# Substitutions in an antibody against an HPr family phosphocarrier protein

The target was an HPr family phosphocarrier protein from a Planctomycetota bacterium: MEVERTVTVSNKYGLHARASTVLVKTATQYESDVRLGREGGDDFVDAKSILGIMSMGAECGANLCLKAEGADATDALDAISDLFKRKFDEE

The starting antibody Fv, numbered sequentially along each chain: VH: QVQLVQSGAELKKPGSSVKVSCKASGYTFKFFIINWVKQAPGQGLEWIGRIDFRNGETHYNQDFKDKATLTVDKSTNTAYMELSSLRSEDTAVYYCARNSKLSLSDWGQGTLVTVSS VL: DIQMTQSPSTLSASVGDRVTITCKASENIDELLSWYQQKPGKAPKLLIYGADTLQTGVPSRFSGSGSGTDFTLTISSLQPDDFATYYCGQLDLKGFTFGQGTKVEVK

Modelled complex:
Amino acid sequence: MEVERTVTVSNKYGLHARASTVLVKTATQYESDVRLGREGGDDFVDAKSILGIMSMGAECGANLCLKAEGADATDALDAISDLFKRKFDEE
Amino acid sequence: QVQLVQSGAELKKPGSSVKVSCKASGYTFKFFIINWVKQAPGQGLEWIGRIDFRNGETHYNQDFKDKATLTVDKSTNTAYMELSSLRSEDTAVYYCARNSKLSLSDWGQGTLVTVSS
Amino acid sequence: DIQMTQSPSTLSASVGDRVTITCKASENIDELLSWYQQKPGKAPKLLIYGADTLQTGVPSRFSGSGSGTDFTLTISSLQPDDFATYYCGQLDLKGFTFGQGTKVEVK
Repeated sequence: MEVERTVTVSNKYGLHARASTVLVKTATQYESDVRLGREGGDDFVDAKSILGIMSMGAECGANLCLKAEGADATDALDAISDLFKRKFDEE
Repeated sequence: QVQLVQSGAELKKPGSSVKVSCKASGYTFKFFIINWVKQAPGQGLEWIGRIDFRNGETHYNQDFKDKATLTVDKSTNTAYMELSSLRSEDTAVYYCARNSKLSLSDWGQGTLVTVSS
Repeated sequence: DIQMTQSPSTLSASVGDRVTITCKASENIDELLSWYQQKPGKAPKLLIYGADTLQTGVPSRFSGSGSGTDFTLTISSLQPDDFATYYCGQLDLKGFTFGQGTKVEVK
């Protein structure tokens, strides 16, 4: 079953290398597939792959859609949403 | 689990070309990036390039830009590497490897290409 | 282009030894460093990603550390299965670079 959330990039530098690394490390702790895309867009990237996340280049202010599918999908999106809420501990 | 199965060994003459395949299978096929790696006999690992299954976008090691051509076939979940104008120094084992996490997480078994006159 | 320099090139060790392999990047690569193990005739196997995170199924005697330019792979107590060649690798948006490799062999 697929779950989804909307998050906002609110850390100053956005999904730059460090924030993207933290996101990947968090997502890989869960068995579920996790995807990330711009809200209203149709181009999604694997949240467990640093290359996709960094190439999207989401800046501060961007609204993103998280999608997850698997037994721990809700837990995965809770953990990742929390990273966005905490601004990746950058501020 | 993701599995990468490569095509079999090739024996080629100088000046010819070879196309090595890498078929992906497993639970997550939606967002693949496949890398190719060369290992000449007794040598270390040398990155050739990578290709994104989603859009066909490629990035090449400068040393291989005129040697290797990477393609994908989404319908069969297969990546291909073509080596052109083969020379004896192209003799090597060639691996495909999937990008996941922060690394090359899953590797094919390797394909030996031997270039011999 | 980023250069990755491993040391030592070859290391002789006995079962039970603590083994340390280093990898130095020519510029800051944050934590985008991974470690691989390769045995003769086999494909490389991912051991550690993100400088310090153990891949699933890898024994806890393996550990990684470092950030920026200086990175270390440690095997706390070498086992017979650990005689192999080890590579570090660096990933970025434009490419990937391996270190030259470190062969760990029987003393």

All structures and outcomes here were computed, and none was tested by experiment.

## Heavy A54, light H50 and V91

The starting design was the first template, kept until a candidate outperformed it. The first candidate changed heavy R to A at position 54, light G to H at 50 and light L to V at 91. The old residues had made, respectively, a salt bridge with target D43, a backbone hydrogen bond to target K25 and a packing contact with target L51.

By the model's reckoning, it bound far more weakly than the template. No reliable pose emerged, so the cause remained open.

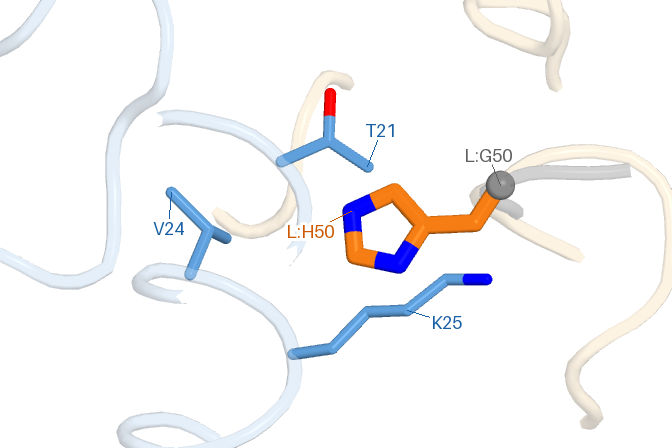
Light G to H at position 50 beside target T21, V24 and K25, with the old residue gray, the new orange and the target's blue. Here and below, any dashes link polar atoms that lie close in one sampled model; only those that persist from model to model count as bonds in the text.

## Light D31

Light E31, which formed a salt bridge with target K25, was changed alone: E to D at position 31.

The prediction pointed to looser binding than the template's. The shorter acid kept the bridge, and heavy R54 gained packing against target D43, so the contacts did not explain the loss.

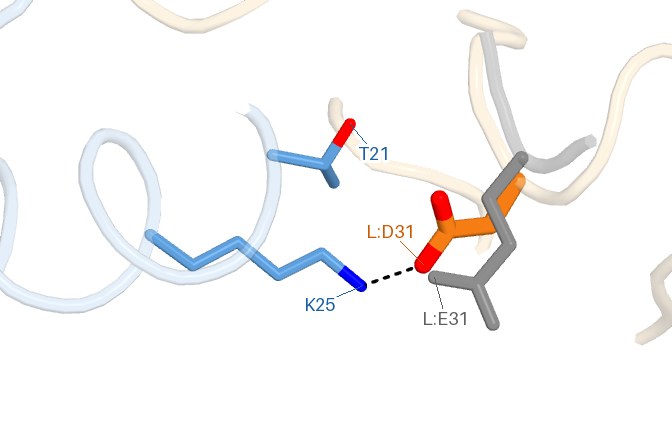
Light E to D at position 31, with target T21 and K25.

## Heavy I31 and Q101, light Y91

This candidate combined heavy F to I at position 31, heavy K to Q at 101 and light L to Y at 91. Heavy F31 had rested on target R35, F44, V45 and D46, and light L91 on target L51. Heavy K101 had touched target T28 and made backbone-to-backbone hydrogen bonds with target K48 and I50.

The computed outcome, against the template, was a large loss. The pose was too uncertain to show which contact had suffered.

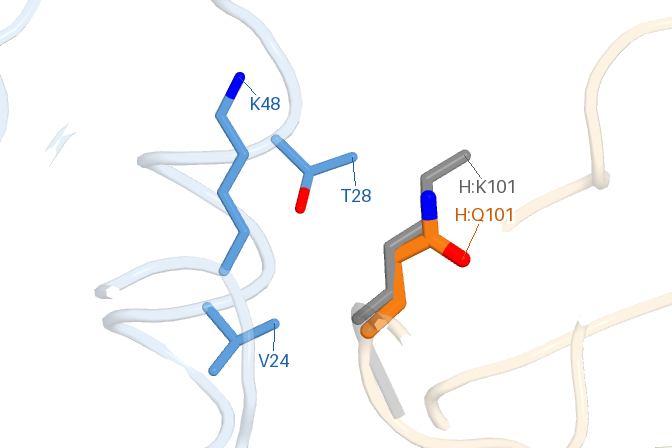
Heavy K to Q at position 101, with target V24, T28 and K48.

## Heavy Q27 and T30, light F50

Next came heavy Y to Q at position 27, heavy K to T at 30 and light G to F at 50. Heavy Y27 had grazed target D33, heavy K30 had no lasting contact, and the light G50 backbone had bonded to target K25.

Versus the template, this was predicted to be much the weaker binder. It had no dependable pose, though a ring replacing glycine may have crowded the target helix.

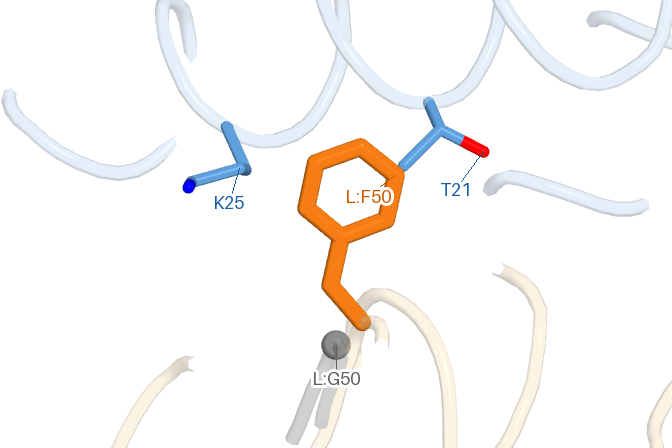
Light G to F at position 50, with target T21 and K25.

## Heavy Y50, Y54 and W99

The heavy chain received R to Y at positions 50 and 54, and N to W at 99. Heavy R50 and N99 had lain against target L51, while heavy R54 paired with target D43.

The model judged this candidate far weaker than the template and could not place it with confidence. Added bulk around target L51 or the missing positive charge could have been responsible.

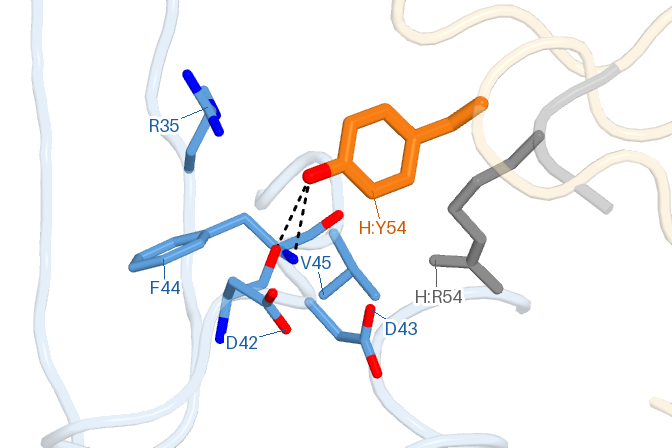
Heavy R to Y at position 54, with target R35, D42, D43, F44 and V45.

## Heavy T100, light N50 and Y91

Heavy S to T at position 100 accompanied light G to N at 50 and light L to Y at 91. The serine had brushed target K48, and the light residues had contacted target K25 and L51.

Predicted binding was far looser than the template's, with no settled pose. Both light substitutions added volume at existing contacts, possibly more than would fit.

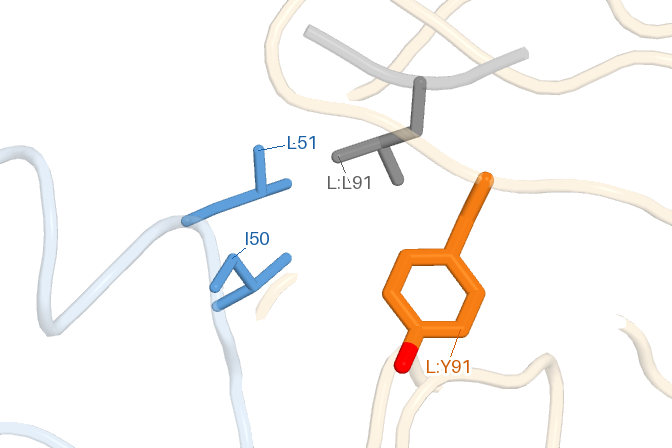
Light L to Y at position 91, with target I50 and L51.

## Heavy D31 and V99, light T32

This candidate carried heavy F to D at position 31, heavy N to V at 99 and light L to T at 32. Heavy F31 had covered target R35 and F44 through D46, heavy N99 had met target L51, and light L32 had skimmed target T21 and I50.

Compared with the template, the modelled result was a loss. Heavy D31 held no stable contact, and the bridge from heavy R54 to target D43 disappeared. Heavy V99 still met target L51, light T32 grazed target A17 and T21, and light D30 gained packing on target R18. A small acid probably substituted poorly for a ring beside the acidic target loop, although that substitution was not tested alone.

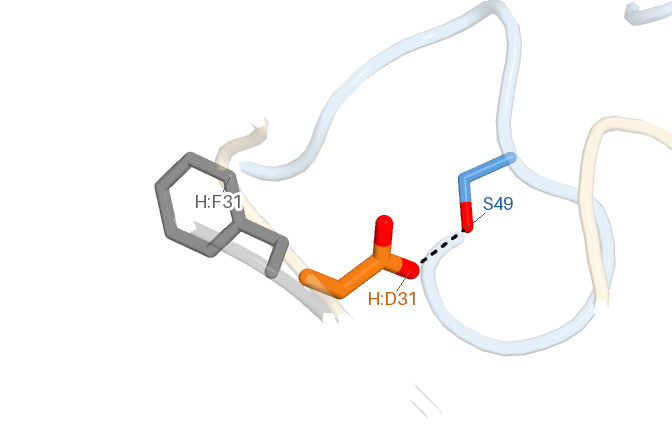
Heavy F to D at position 31 with target S49, the old binder overlaid on the new pose.

## Heavy E30 and M102, light T50

The substitutions were heavy K to E at position 30, heavy L to M at 102 and light G to T at 50. Heavy K30 had lacked a regular partner, heavy L102 had nestled among target T21, V24, K25 and I50, and light G50 had bonded to target K25.

Versus the template, this was expected to be a far weaker binder, and its pose was unresolved. Every candidate replacing light G50 had fared similarly, suggesting little room there, but each had carried other substitutions.

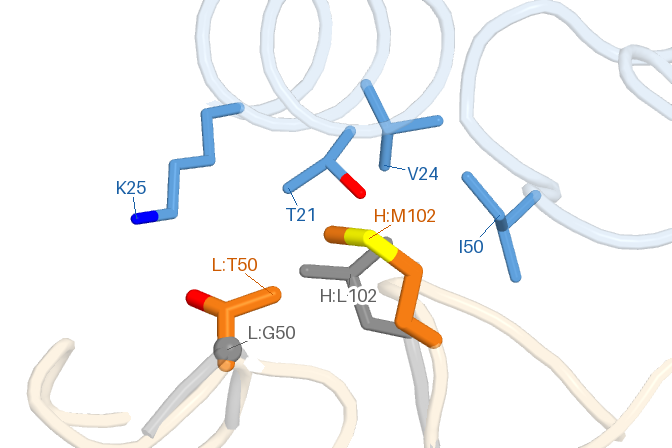
Heavy L to M at position 102 and light G to T at 50, with target T21, V24, K25 and I50.

## Heavy Y100

A single substitution, heavy S to Y at position 100, replaced a residue that only just reached target K48.

By the model's reckoning, this candidate bound more strongly, and it became the template. Heavy Y100 packed against target K48. Lysine's long hydrocarbon stem offers a surface for an aromatic ring, which plausibly explained the gain.

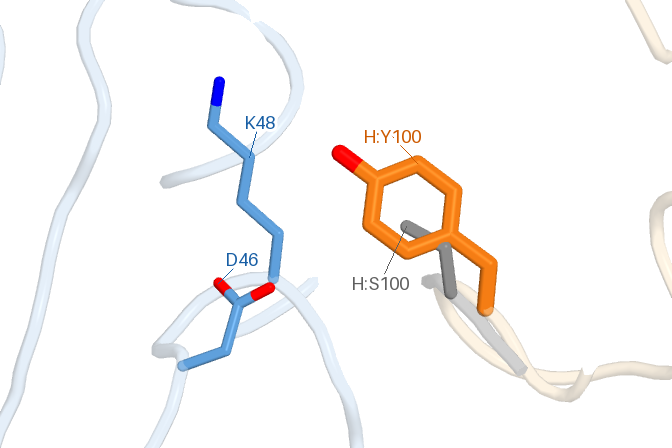
Heavy S to Y at position 100, with target D46 and K48.

## Heavy N33 and S101, light F91

The new template received heavy I to N at position 33, heavy K to S at 101 and light L to F at 91. Heavy I33 and light L91 had touched target L51, while heavy K101 had met target T28 and the backbone of target K48 and I50.

Binding was predicted to be looser than the template's. Yet heavy N33 still touched target L51, and heavy S101 kept the old contacts while adding a hydrogen bond to target T28. Light F91 reached target I50 and L51, and light L32 and Y49 also gained packing. The contacts did not explain the loss, though burying polar asparagine against leucine may have been costly.

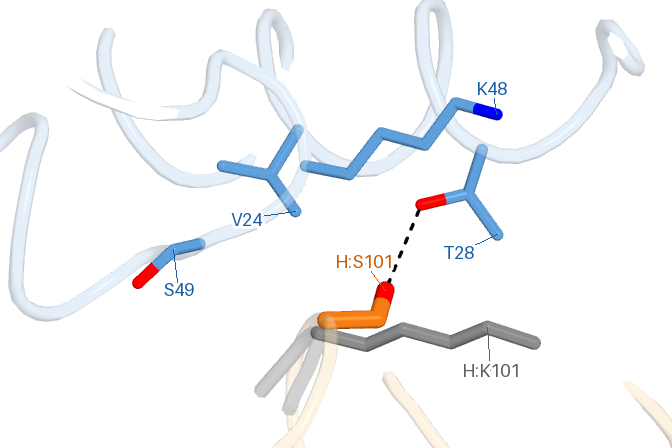
Heavy K to S at position 101, with target V24, T28, K48 and S49.

## Heavy G54, light Y30 and Y91

Heavy R to G at position 54 joined light D to Y at 30 and light L to Y at 91. Heavy R54 had bridged to target D43, light D30 had grazed target A17 and R18, and light L91 had leaned on target L51.

The computed outcome was a large loss relative to the template, without a trustworthy pose. Removing heavy R54 and introducing light Y91 had each accompanied earlier losses, making both suspects.

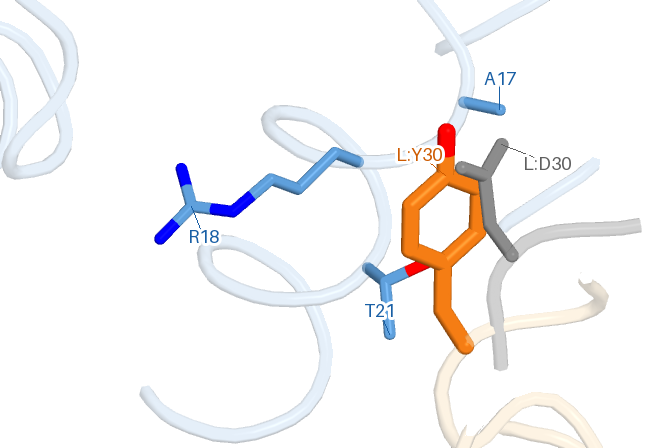
Light D to Y at position 30, with target A17, R18 and T21.

## Heavy R33 and F100, light P53

This candidate had heavy I to R at position 33, heavy Y to F at 100 and light T to P at 53. The heavy residues had packed against target L51 and K48, respectively, and light T53 had brushed target K25.

Versus the template, it was predicted to bind far more weakly, and its placement was uncertain. A charge beside target L51 or a proline constraining the light loop seemed likelier causes than the missing hydroxyl.

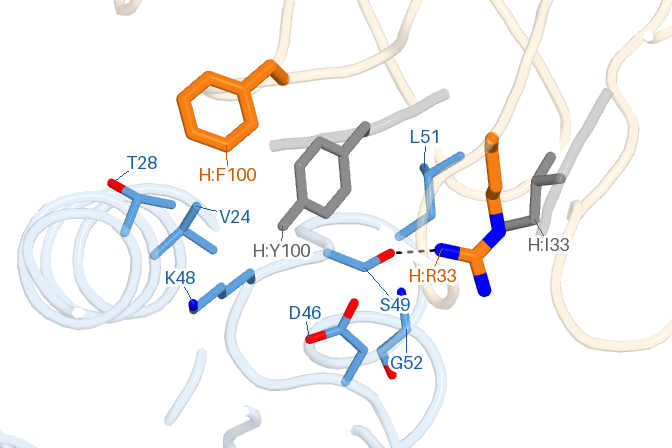
Heavy I to R at position 33 and Y to F at 100, with target residues including K48, S49 and L51.

## Light Y30, I31 and D53

The light chain received D to Y at position 30, E to I at 31 and T to D at 53. Light D30 had skimmed target A17 and R18. Light E31 had formed a salt bridge with target K25, which light T53 scarcely reached.

The model rated this a stronger binder, and it became the template. Light Y30 lay against target A17, R18 and T21, light I31 grazed target T21 and K25, and light D53 bridged to K25. That lysine lost its contacts with heavy L102, light G50 and light D52, while light L32 gained packing on target I50. Broader helix coverage and a relocated salt bridge may together have outweighed those losses.

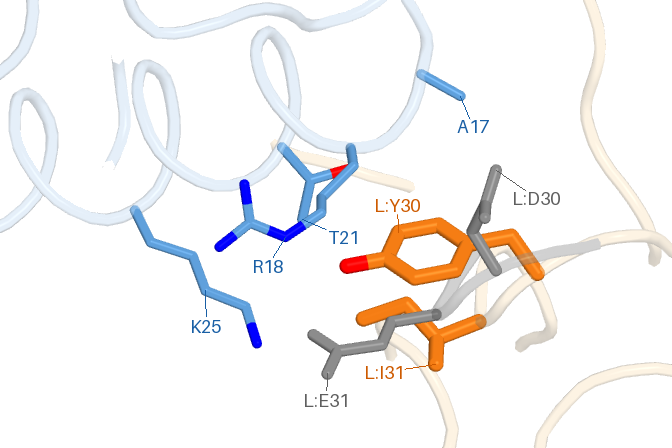
Light D to Y at position 30 and E to I at 31, with target A17, R18, T21 and K25.

## Heavy A102, light D91 and E93

Three leucines changed: heavy L to A at position 102, light L to D at 91 and light L to E at 93. The first had contacted target T21, V24 and I50, the second target L51, and the third target M54 and S55.

Modelled binding was far looser than the template's, and no convincing pose appeared. Shrinking one leucine and charging two probably spoiled the match to this largely nonpolar surface.

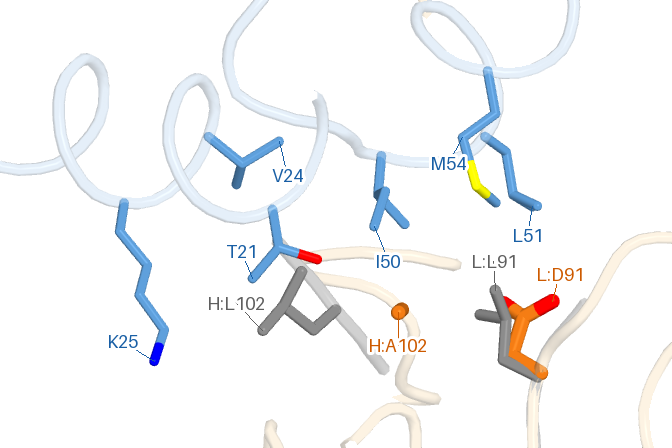
Heavy L to A at position 102 and light L to D at 91, overlaid on the earlier pose, with target residues including V24, I50 and L51.

## Light N53

Light D to N at position 53 exchanged the acid paired with target K25 for an amide.

Against the template, the predicted outcome was a loss. Light N53 made only marginal contact with target K25. Because the two side chains are similar in size, the comparison suggested that the charge mattered.

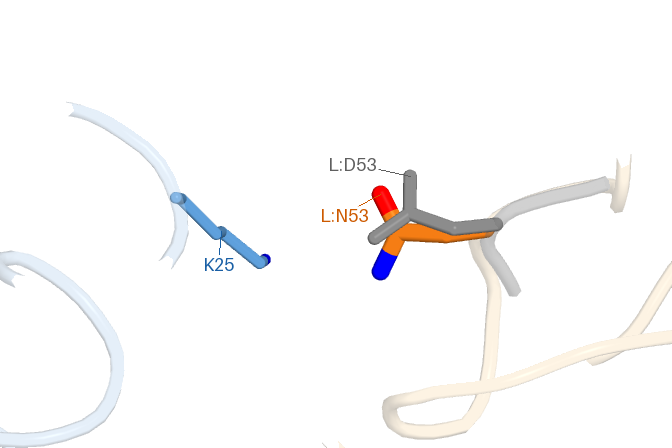
Light D to N at position 53, with target K25.

## Heavy A105, light I91 and M96

Heavy S to A at position 105 came with light L to I at 91 and light F to M at 96. Only light L91 had held a consistent contact, with target L51.

Versus the template, this was predicted to be the stronger binder, and all three substitutions were kept. Light I91 touched both target I50 and L51, while the other two still lacked steady contacts. Heavy N99 gained hydrogen bonds to target S49 and the target L51 backbone, and heavy L102 regained target K25. Heavy F31 lost its packing on target D46, and light L32 on target I50. Isoleucine's different branching may have improved the fit, but its companions could have acted indirectly.

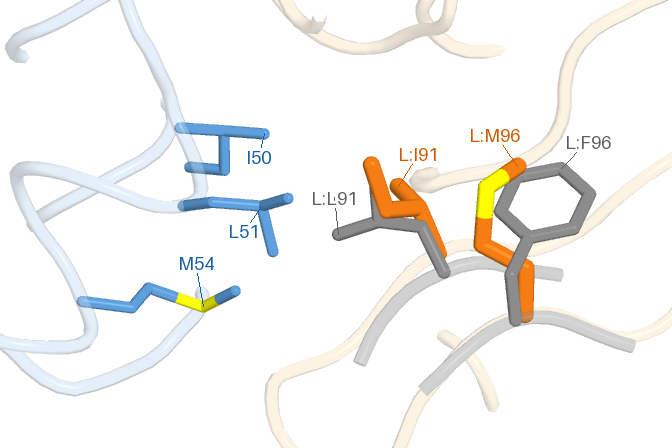
Light L to I at position 91 and F to M at 96, with target I50, L51 and M54.

## The resulting design

The best design, predicted to bind far better than the start, was: VH: QVQLVQSGAELKKPGSSVKVSCKASGYTFKFFIINWVKQAPGQGLEWIGRIDFRNGETHYNQDFKDKATLTVDKSTNTAYMELSSLRSEDTAVYYCARNYKLSLADWGQGTLVTVSS VL: DIQMTQSPSTLSASVGDRVTITCKASENIYILLSWYQQKPGKAPKLLIYGADDLQTGVPSRFSGSGSGTDFTLTISSLQPDDFATYYCGQIDLKGMTFGQGTKVEVK

It carried heavy Y100 and A105 with light Y30, I31, D53, I91 and M96.

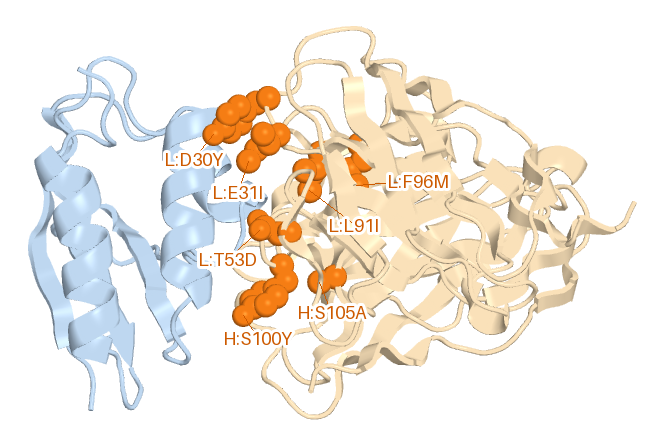
The final complex, with the target pale blue, the binder pale orange and the substituted side chains as orange spheres.

The predictions favored nonpolar packing around target I50 and L51 from heavy I33, heavy L102 and light I91, with light L93 on target M54 and S55. Heavy R50 also packed there, and heavy N99 and the heavy K101 backbone supplied hydrogen bonds.

Around that core, they favored aromatic rings against long basic side chains: heavy F31 on target R35, heavy Y100 on target K48 and light Y30 on target R18. They also favored a positive charge at heavy 54 for target D43 and a negative one at light 53 for target K25. Heavy Y100 and light D53 had the clearest support, each from a single substitution.

The choices to avoid, inferred from combined substitutions, were any side chain at light 50, aromatic or acidic residues at light 91, and polar or charged replacements for the nonpolar core.